The target is a type II toxin-antitoxin system RelE/ParE family toxin from Bacteroidota.

Target sequence, possibly a single domain: MFFKRIDKAILSLEEEPRPIGCIKLKSSSNLYRIRVGAYRIVYLINDTLRSVDLRLVEHRKQAYNRK

Starting antibody Fv, numbered sequentially along each chain: VH: QVQLVESGGGVVQPGRSLRLSCAASGFTFSENDMHWVRQAPGKGLEWVALIEYDGRHKYYADSVKGRFTISRDNSKNTVYLQVNTLRAEDTALYYCARENFLLFSSSGNILDYWGQGTLVTVSS VL: QSVLTQPPSVSAAPGQMVTISCSGSSSDIEGNGVSWYQHLPGTAPKLLIYDNNRRASGIPDRFSGSKSGTSVTLGITGLQTGDEADYYCGTTEDSSDSPVFGGGTKLTVL

In silico complex, binder last:
């Protein structure tokens, strides 16, 4: 169920890299994050190449376990 | 209509246990992460625990770790909270809440429907 | 103390406007969206706003949200006596990916 939503969200980033609900991380101008359920998806946008580079797909338990 | 109905609260002595239940209807229960949130008398909302849609991952506030256990039975559309070794500070109204799964959210843990709560009173 | 800071109370007359603030760390507020909940006495809490400024289904447009840096604000215009309630901000604590709520703000409509 959530895997289909994650796949759909990743594919959608290729069409619209700055969807409603994305957050620009820090002062880095091109690093962004979205959430799908318990997953955080961190990615870079290259506006010149019109591409998206996935940097991290992290489940809640990974963040929880680091605390 | 989405509906969450909590039960199992009551008046108990310190050190005793209760099992709280939350019956869900009006949505596909097995698709949603579920939460317990409590409110002590005169206090604000405090998140207690969450369980993921498939029951595989469970998370607890530090104040209840080791004493409380969240579980779910997707065949009965019910989430549970086993509250053990109860203390006076556990006295609260306990709410069950559904986490939404809208696509493209900037924050997780968005609680879109809540129940009316079940009261747990711990007194000696 | 609460990770999210809210004023303990606010008040205004019917028909007026009020704002309620919620502030926290950069990683929590700027890194995650903020939700607002209304808790009327004797009822279930109710989602008003999510992702800083998006209204939940069925919430009238006199409720609004905004974000500026590490602070977010709930705005309520055209105050009604039925708006008298406790209001909570909530977010995901970035370090643990776990929910956290502000301490709550009691709105009195005079």
């Amino acid at each position: 169920m959530f895997f289909k939503r994650i796949d759909k969200a990743i594919l959608s980033l290729e069409e619209e890299p700055r969807p409603i609900g994305c957050i620009k991380l820090k002062s880095s101008s091109n690093l962004y994050r979205i959430r799908v359920g318990a997953y955080r998806i961190v990615y870079l946008i290259n506006d010149t190449l019109r591409s998206v580079d996935l940097r991290l797909v992290e489940h809640r338990k990974q963040a929880y376990n680091r605390k | 209509q989405v509906q969450l109905v909590e039960s199992g609260g009551g008046v108990v002595q310190p050190g005793r246990s209760l099992r709280l239940s939350c019956a869900a209807s009006g949505f596909t229960f097995s698709e949603n992460d579920m939460h317990w949130v409590r409110q002590a008398p005169g206090k604000g909302l405090e998140w207690v625990a969450l369980i993921e849609y498939d029951g595989r991952h469970k998370y607890y506030a530090d104040s209840v770790k080791g004493r409380f256990t969240i579980s779910r039975d997707n065949s009965k559309n019910t989430v549970y909270l086993q509250v053990n070794t109860l203390r006076a500070e556990d006295t609260a109204l306990y709410y069950c809440a559904r986490e939404n799964f809208l696509l493209f959210s900037s924050s997780g843990n968005i609680l879109d429907y809540w129940g009316q709560g079940t009261l747990v009173t711990v007194s000696s | 103390q609460s990770v999210l800071t809210q004023p303990p109370s606010v008040s205004a007359a019917p028909g007026q406007m009020v704002t309620i603030s919620c502030s926290g760390s950069s990683s929590d507020i700027e890194g995650n969206g903020v939700s607002w909940y209304q808790h009327l006495p004797g009822t279930a809490p109710k989602l008003l706003i999510y992702d800083n400024n998006r209204r939940a289904s069925g919430i009238p447009d006199r409720f609004s949200g905004s974000k500026s840096g590490t602070s977010v604000t709930l705005g309520i215009t055209g105050l009604q006596t039925g708006d008298e309630a406790d209001y909570y901000c909530g977010t995901t604590e970035d370090s643990s990916d776990s929910p956290v709520f502000g301490g709550g703000t009691k709105l009195t409509v005079l």

The structures and binding outcomes described here come from computational prediction, and none has been measured.

We begin with heavy-chain E52T + H57E + S107V, and predicted affinity is lower than for the starting design, our baseline. The mutant moves a negative charge within CDR-H2 and replaces a CDR-H3 hydroxyl with a branched hydrocarbon. Neither antibody can be placed reliably on the target, so there are no contacts to explain the drop.

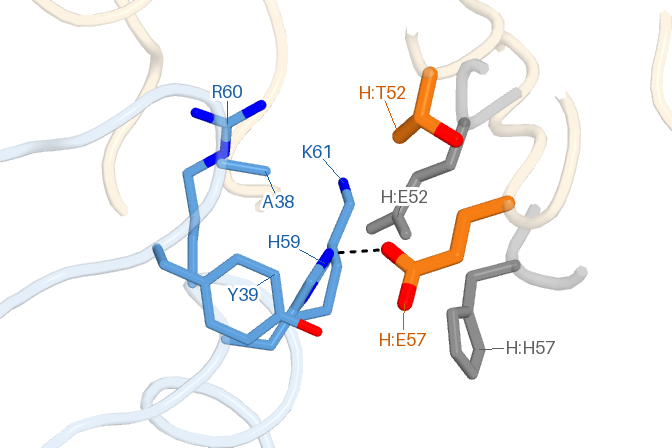
Heavy-chain H57E and E52T near target H59, R60 and K61, with old side chains in gray, new ones in orange and target residues in blue. In every panel, a dashed line is a polar contact in that particular model; a bond that most other predictions lack is treated as absent in the text.

Heavy-chain D33Q + L50I + F104Y is predicted to diminish binding. It removes an acid from CDR-H1, reshapes a leucine in CDR-H2 and adds a hydroxyl to a CDR-H3 ring. The binding mode remains uncertain, and we keep the starting design.

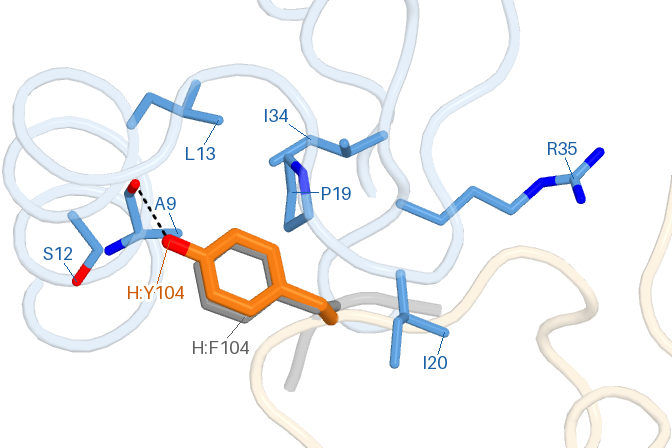
Heavy-chain F104Y with target A9, L13, P19 and I34.

Light-chain G31H + D94R + S95L is predicted to be neutral. This is substantial chemistry, with a ring added to CDR-L1 and a charge reversed in CDR-L3. With no dependable placement before or after, however, the tie says little about what these positions tolerate, and the baseline stands.

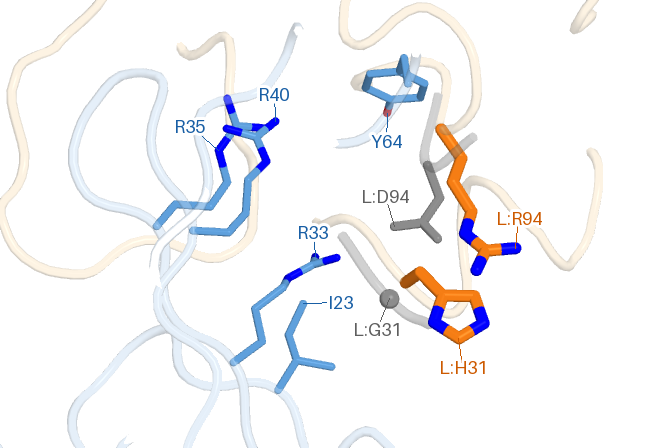
Light-chain D94R and G31H with target R33, R35 and R40.

On its own, light-chain S95G is computed to be unfavorable. Glycine may loosen CDR-L3, but without a settled complex that is only a guess.

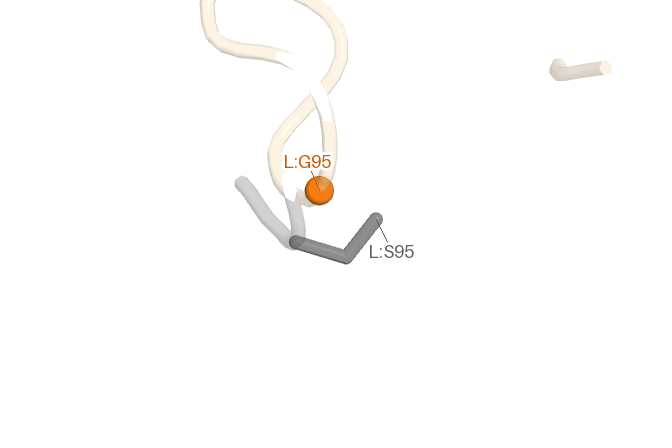
Light-chain S95G, with no target residue near enough to be drawn.

Heavy-chain D33Q + F104W + light-chain E93D is predicted to destabilize the complex. Here an acid is neutralized, the CDR-H3 ring is enlarged and a CDR-L3 acid is shortened. The orientation is still unresolved. Both mutants carrying heavy-chain D33Q fall behind, though neither isolates it.

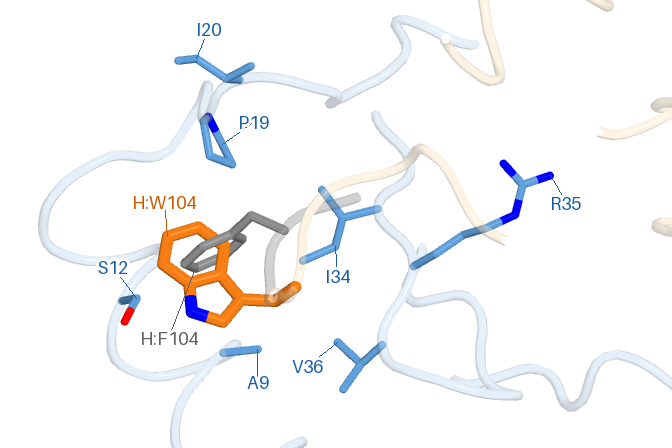
Heavy-chain F104W with target A9, P19, I34 and V36.

For heavy-chain E31R + L102F + L103I, predicted affinity is lower. A charge reversal in CDR-H1 accompanies the reshaping of two hydrophobic CDR-H3 residues. No trustworthy interface emerges to show which matters.

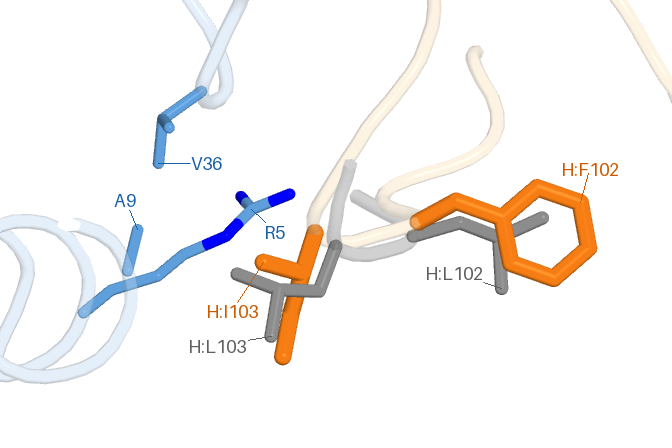
Heavy-chain L103I and L102F with target R5, A9 and V36.

Heavy-chain Y59R + S105M + N109D is predicted to be deleterious. CDR-H2 trades a ring for a positive charge, while CDR-H3 acquires a flexible hydrophobic side chain and an acid. Again, the modelled complex is too uncertain to interpret.

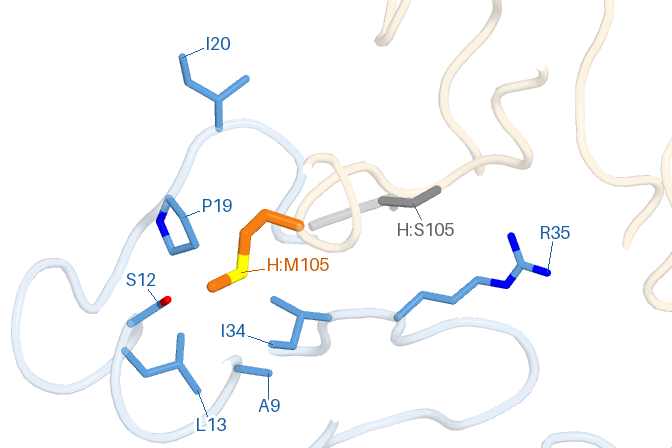
Heavy-chain S105M with target S12, I34 and R35.

Heavy-chain G108P + light-chain S95T + S96T is computed to be unfavorable. Proline and the branched threonines would tend to restrict both CDR3 loops, but they yield no well-defined binding mode. The starting design is still our baseline.

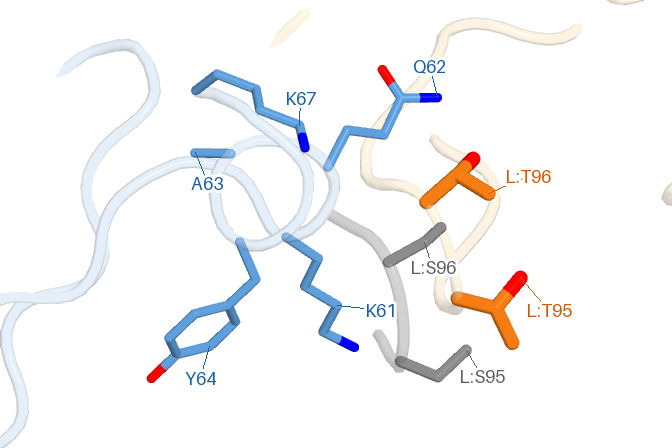
Light-chain S96T and S95T with target K61, Y64 and K67.

Heavy-chain N100L + N109Y + light-chain G31L is predicted to boost binding greatly, and it becomes the baseline. We now have an interface we can read. In CDR-H3, heavy-chain Y109 rests against target R60, a sensible pairing because an aromatic ring offers a broad surface to an arginine. In CDR-L1, light-chain L31 hydrogen-bonds through its backbone to target R33. Heavy-chain L100 makes no persistent contact with the target, so any contribution is probably indirect. Because the substitutions arrive together, we cannot divide the credit.

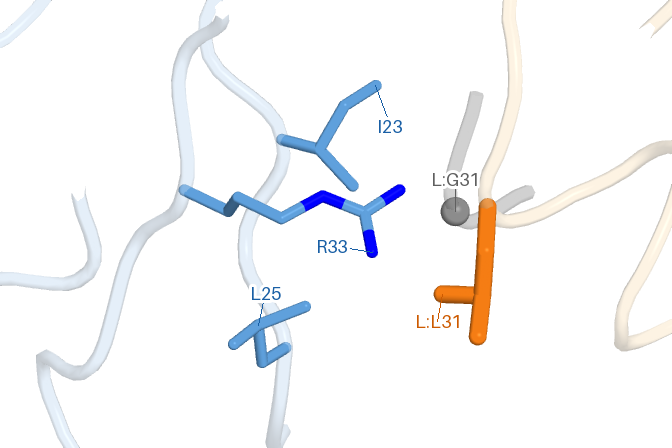
Light-chain G31L with target I23, L25 and R33.

With heavy-chain Y59V + S106G + light-chain S96G, predicted affinity is much lower. Heavy-chain Y59 lies across target H59, R60 and K61, whereas valine lies against target Y64 instead. Heavy-chain S106 fits against target G21 and I23, but glycine only grazes the former. Light-chain position 96 gives up its backbone hydrogen bond to target K61 and its close contact with target Y64.

Some contacts appear elsewhere, but the backbone hydrogen bond between heavy-chain L102 and target G37 is lost. Shrinking all these side chains probably removes too much complementary surface, and the mutant is dropped.

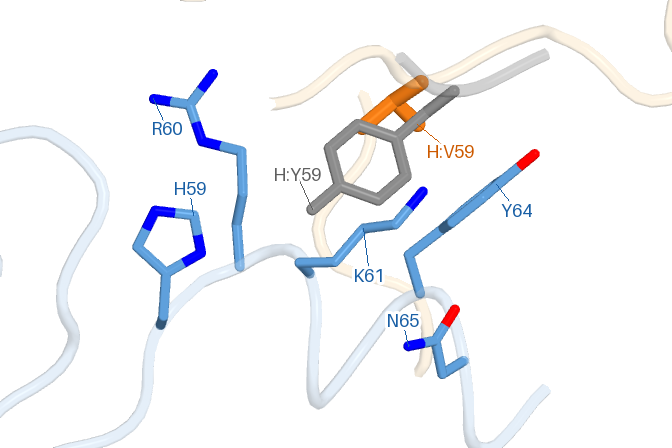
Heavy-chain Y59V with target H59, R60, K61 and Y64.

Heavy-chain Y53V + Y109D + light-chain N32T is predicted to destabilize the complex severely. In the baseline, heavy-chain Y53 meets target F2, heavy-chain Y109 covers target R60, and light-chain N32 hydrogen-bonds to target R33 and R35. The mutant no longer has a reliable placement at all. Aspartate might seem a natural partner for arginine, but it does not rescue a combination that removes both rings and the amide.

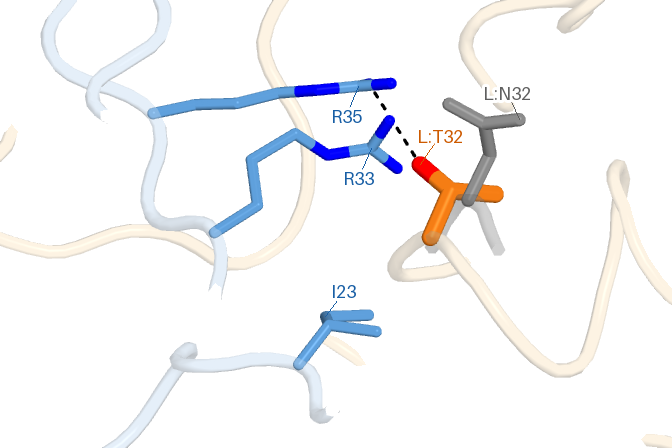
Light-chain N32T with target I23, R33 and R35.

The single substitution heavy-chain H57Y is predicted to be deleterious. This CDR-H2 histidine touches target H59, and the larger tyrosine also reaches target K61. Neighboring heavy-chain K58 and Y59 gain hydrogen bonds to that lysine too. Farther away, though, heavy-chain L102 loses its bond to target G37, light-chain S96 its bond to target K61, and light-chain D97 its salt bridge to target R40. The local gain seems to cost more elsewhere, so we keep histidine in the baseline.

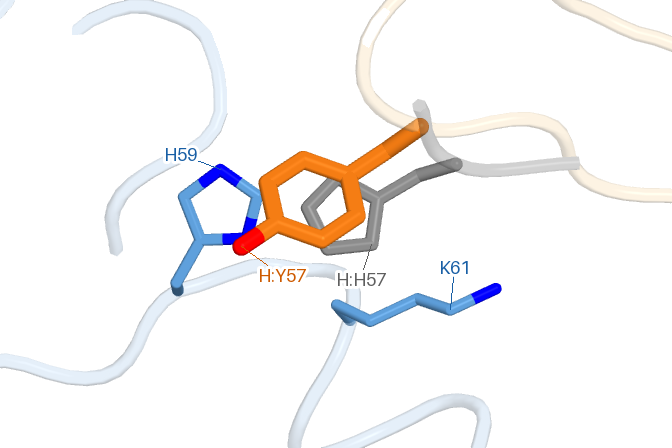
Heavy-chain H57Y with target H59 and K61.

Heavy-chain L103K + S105A + light-chain S95D is predicted to diminish binding sharply and is discarded. Heavy-chain L103 sits against helical target A9, while lysine hydrogen-bonds to target S12 instead. Heavy-chain position 105 keeps its backbone pairing with target R35, which needs no hydroxyl. Light-chain position 95 loses its faint contact with target Y64.

Heavy-chain S106 gains a backbone bond to target G21, but the heavy-chain bond to target G37 and light-chain bonds to target K61 disappear. A charge beside a nonpolar patch may be part of the problem, though it is not tested alone.

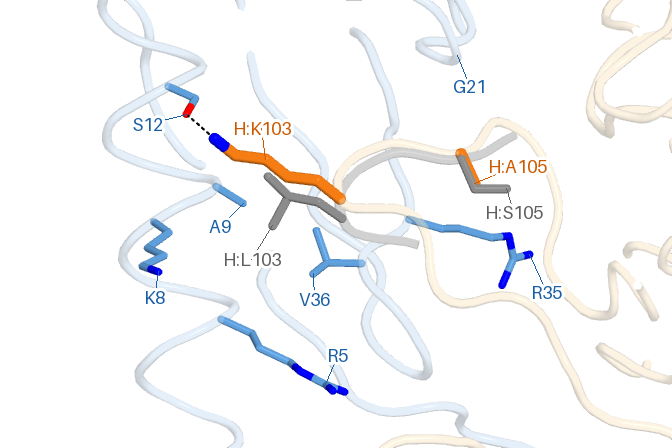
Heavy-chain L103K and S105A with target A9, S12, R35 and V36.

Light-chain S96M is computed to be unfavorable and is not kept. Like serine, methionine bonds through its backbone to target K61 and contacts target Y64, and light-chain D97 even adds a backbone bond to that lysine. These contacts do not account for the decline.

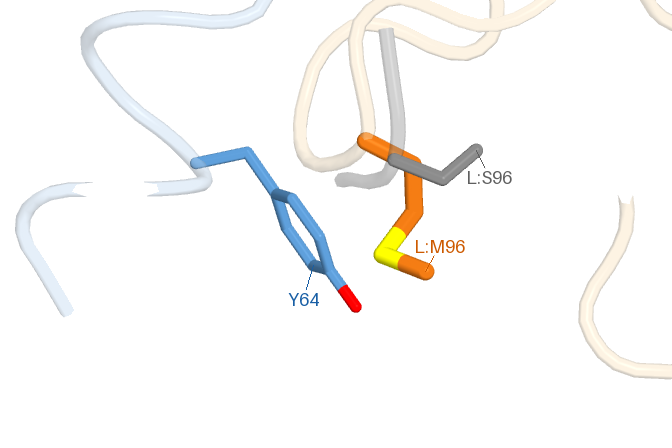
Light-chain S96M with target Y64.

Heavy-chain L103V is predicted to be beneficial and joins the baseline. Leucine presses against target A9, whereas the shorter valine only brushes target A9, R35 and V36. Neighboring heavy-chain F104 also loses contact with target S12. The gain therefore does not appear to come from added packing. Valine favors an extended backbone and may help CDR-H3 lie along the target strand, but that is an inference.

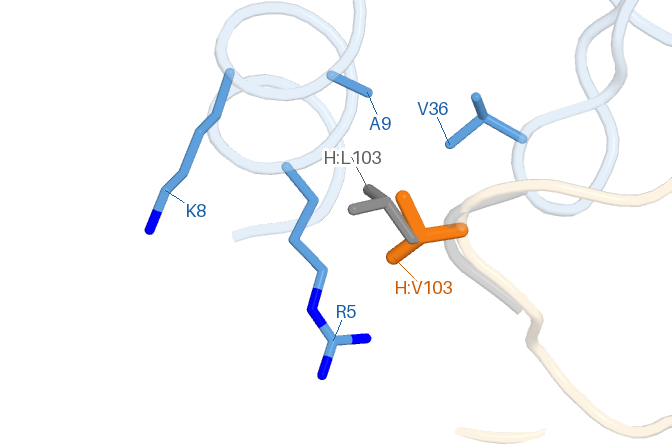
Heavy-chain L103V with target R5, A9 and V36.

Light-chain S96Y is predicted to be neutral. The backbone bond to target K61 gives way to ring contacts with target R66 and K67. Heavy-chain Y59 picks up the backbone of target K61 and contact with target Y64, while light-chain D97 loses its hold on target K61 and its salt bridge to target R40. The exchanges seem to cancel, and the baseline is unchanged.

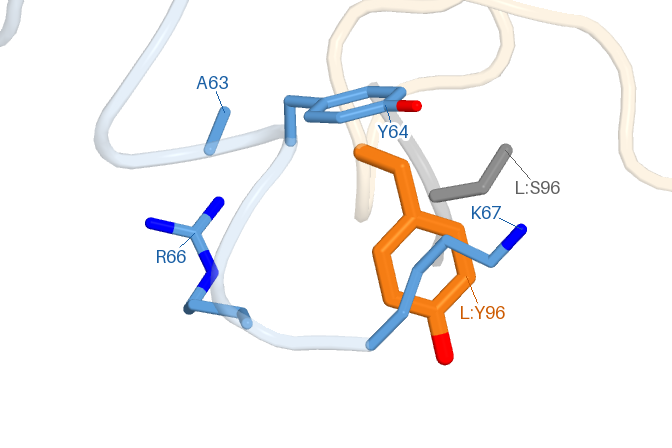
Light-chain S96Y with target Y64, R66 and K67.

Heavy-chain H57Y + light-chain T92N + S96Y is predicted to stabilize the complex, and we adopt it. Heavy-chain Y57 extends the histidine's contact from target H59 to K61, and heavy-chain K58 and Y59 gain hydrogen bonds to that lysine. Light-chain Y96 again trades target K61 for R66 and K67. Light-chain N92 lightly contacts target R35, as threonine does, and also R40. The costs include salt bridges from heavy-chain E52 to target R60 and from light-chain D97 to target R40, along with the bond from light-chain N32 to target R35.

Neither tyrosine helps alone. Perhaps they cooperate, with the heavy chain taking over target K61 as the light chain releases it. However, light-chain T92N is never isolated, and heavy-chain H57Y is tested alone only before heavy-chain L103V is in place, so the cause remains open.

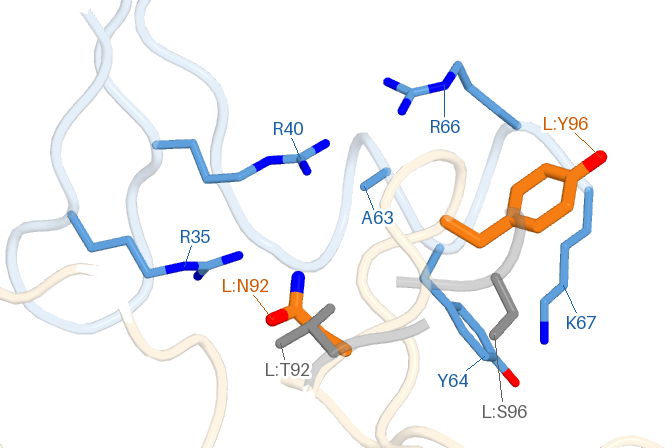
Light-chain S96Y and T92N with target R35, R40, R66 and K67.

For heavy-chain V103E + Y109G + light-chain D97T, predicted affinity is far lower, so the baseline holds. Glutamate loses valine's light contacts with target A9 and G37. Glycine removes both the packing and the hydrogen bond that heavy-chain Y109 offers target R60. Light-chain D97 forms a salt bridge with target R35 and lies against target R40, whereas uncharged threonine contacts target R60 instead. Heavy-chain E52 regains its salt bridge, but heavy-chain L102 lets go of target G37 and heavy-chain D62 of target K67. Stripping partners from the arginines plausibly contributes to the loss.

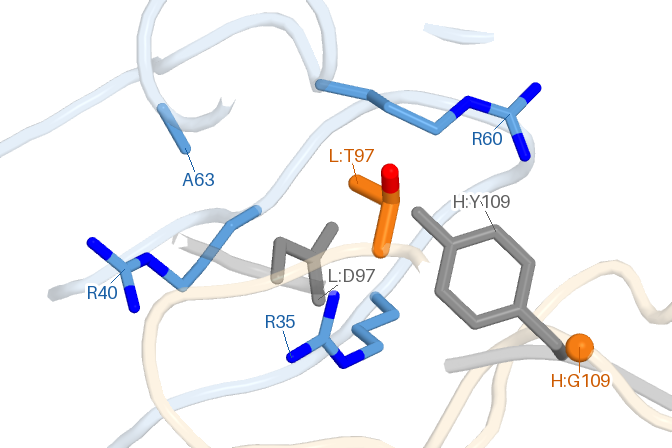
Light-chain D97T and heavy-chain Y109G with target R35, R40 and R60.

The best design overall carries heavy-chain H57Y + N100L + L103V + N109Y and light-chain G31L + T92N + S96Y. Its predicted affinity is far higher than that of the starting antibody, although the modelled interface is only moderately confident.

Final sequence: VH: QVQLVESGGGVVQPGRSLRLSCAASGFTFSENDMHWVRQAPGKGLEWVALIEYDGRYKYYADSVKGRFTISRDNSKNTVYLQVNTLRAEDTALYYCARELFLVFSSSGYILDYWGQGTLVTVSS VL: QSVLTQPPSVSAAPGQMVTISCSGSSSDIELNGVSWYQHLPGTAPKLLIYDNNRRASGIPDRFSGSKSGTSVTLGITGLQTGDEADYYCGTNEDSYDSPVFGGGTKLTVL

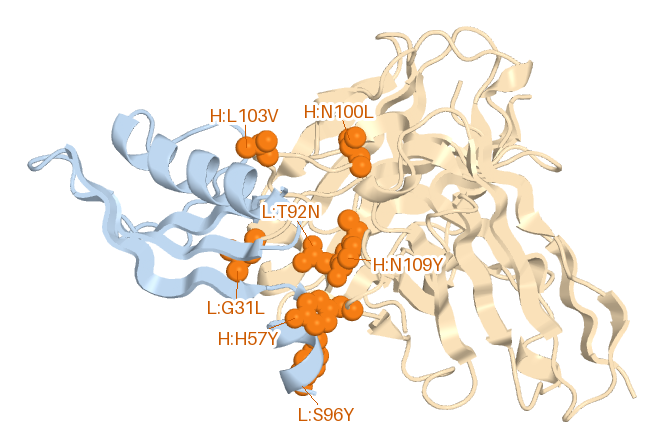
The whole final complex, with the target in pale blue, the antibody in pale orange and side chains that differ from the start as orange spheres.

So what does this target want? The predictions favor meeting its basic surface with acids and tyrosines. Target R60 is surrounded by heavy-chain D33 and E99, which form salt bridges, and by heavy-chain Y59 and Y109. Target R33, R35 and R40 pair with light-chain D94 and D97, supported by the amide of light-chain N32. Along the target's stretch from H59 to K67, heavy-chain Y57 and Y59 and light-chain Y96 supply broad rings, and framework heavy-chain D62 supplies an acid. Heavy-chain Y53 offers another ring to target F2.

They also favor a CDR-H3 that combines hydrophobic packing with backbone pairing. Heavy-chain F104 nestles among target A9, L13, P19, I34 and V36, while heavy-chain L102 and S105 bond to the backbones of target G37 and R35. At heavy-chain position 103, compact valine is preferred to leucine.

The predictions disfavor methionine at light-chain position 96, along with combinations that shrink the interface tyrosines, put a charge at heavy-chain position 103 or remove the acid at light-chain position 97, although those combinations leave individual blame uncertain. Above all, they favor preserving the backbone bond to target G37, whose loss repeatedly accompanies lower predicted affinity even when new contacts form elsewhere.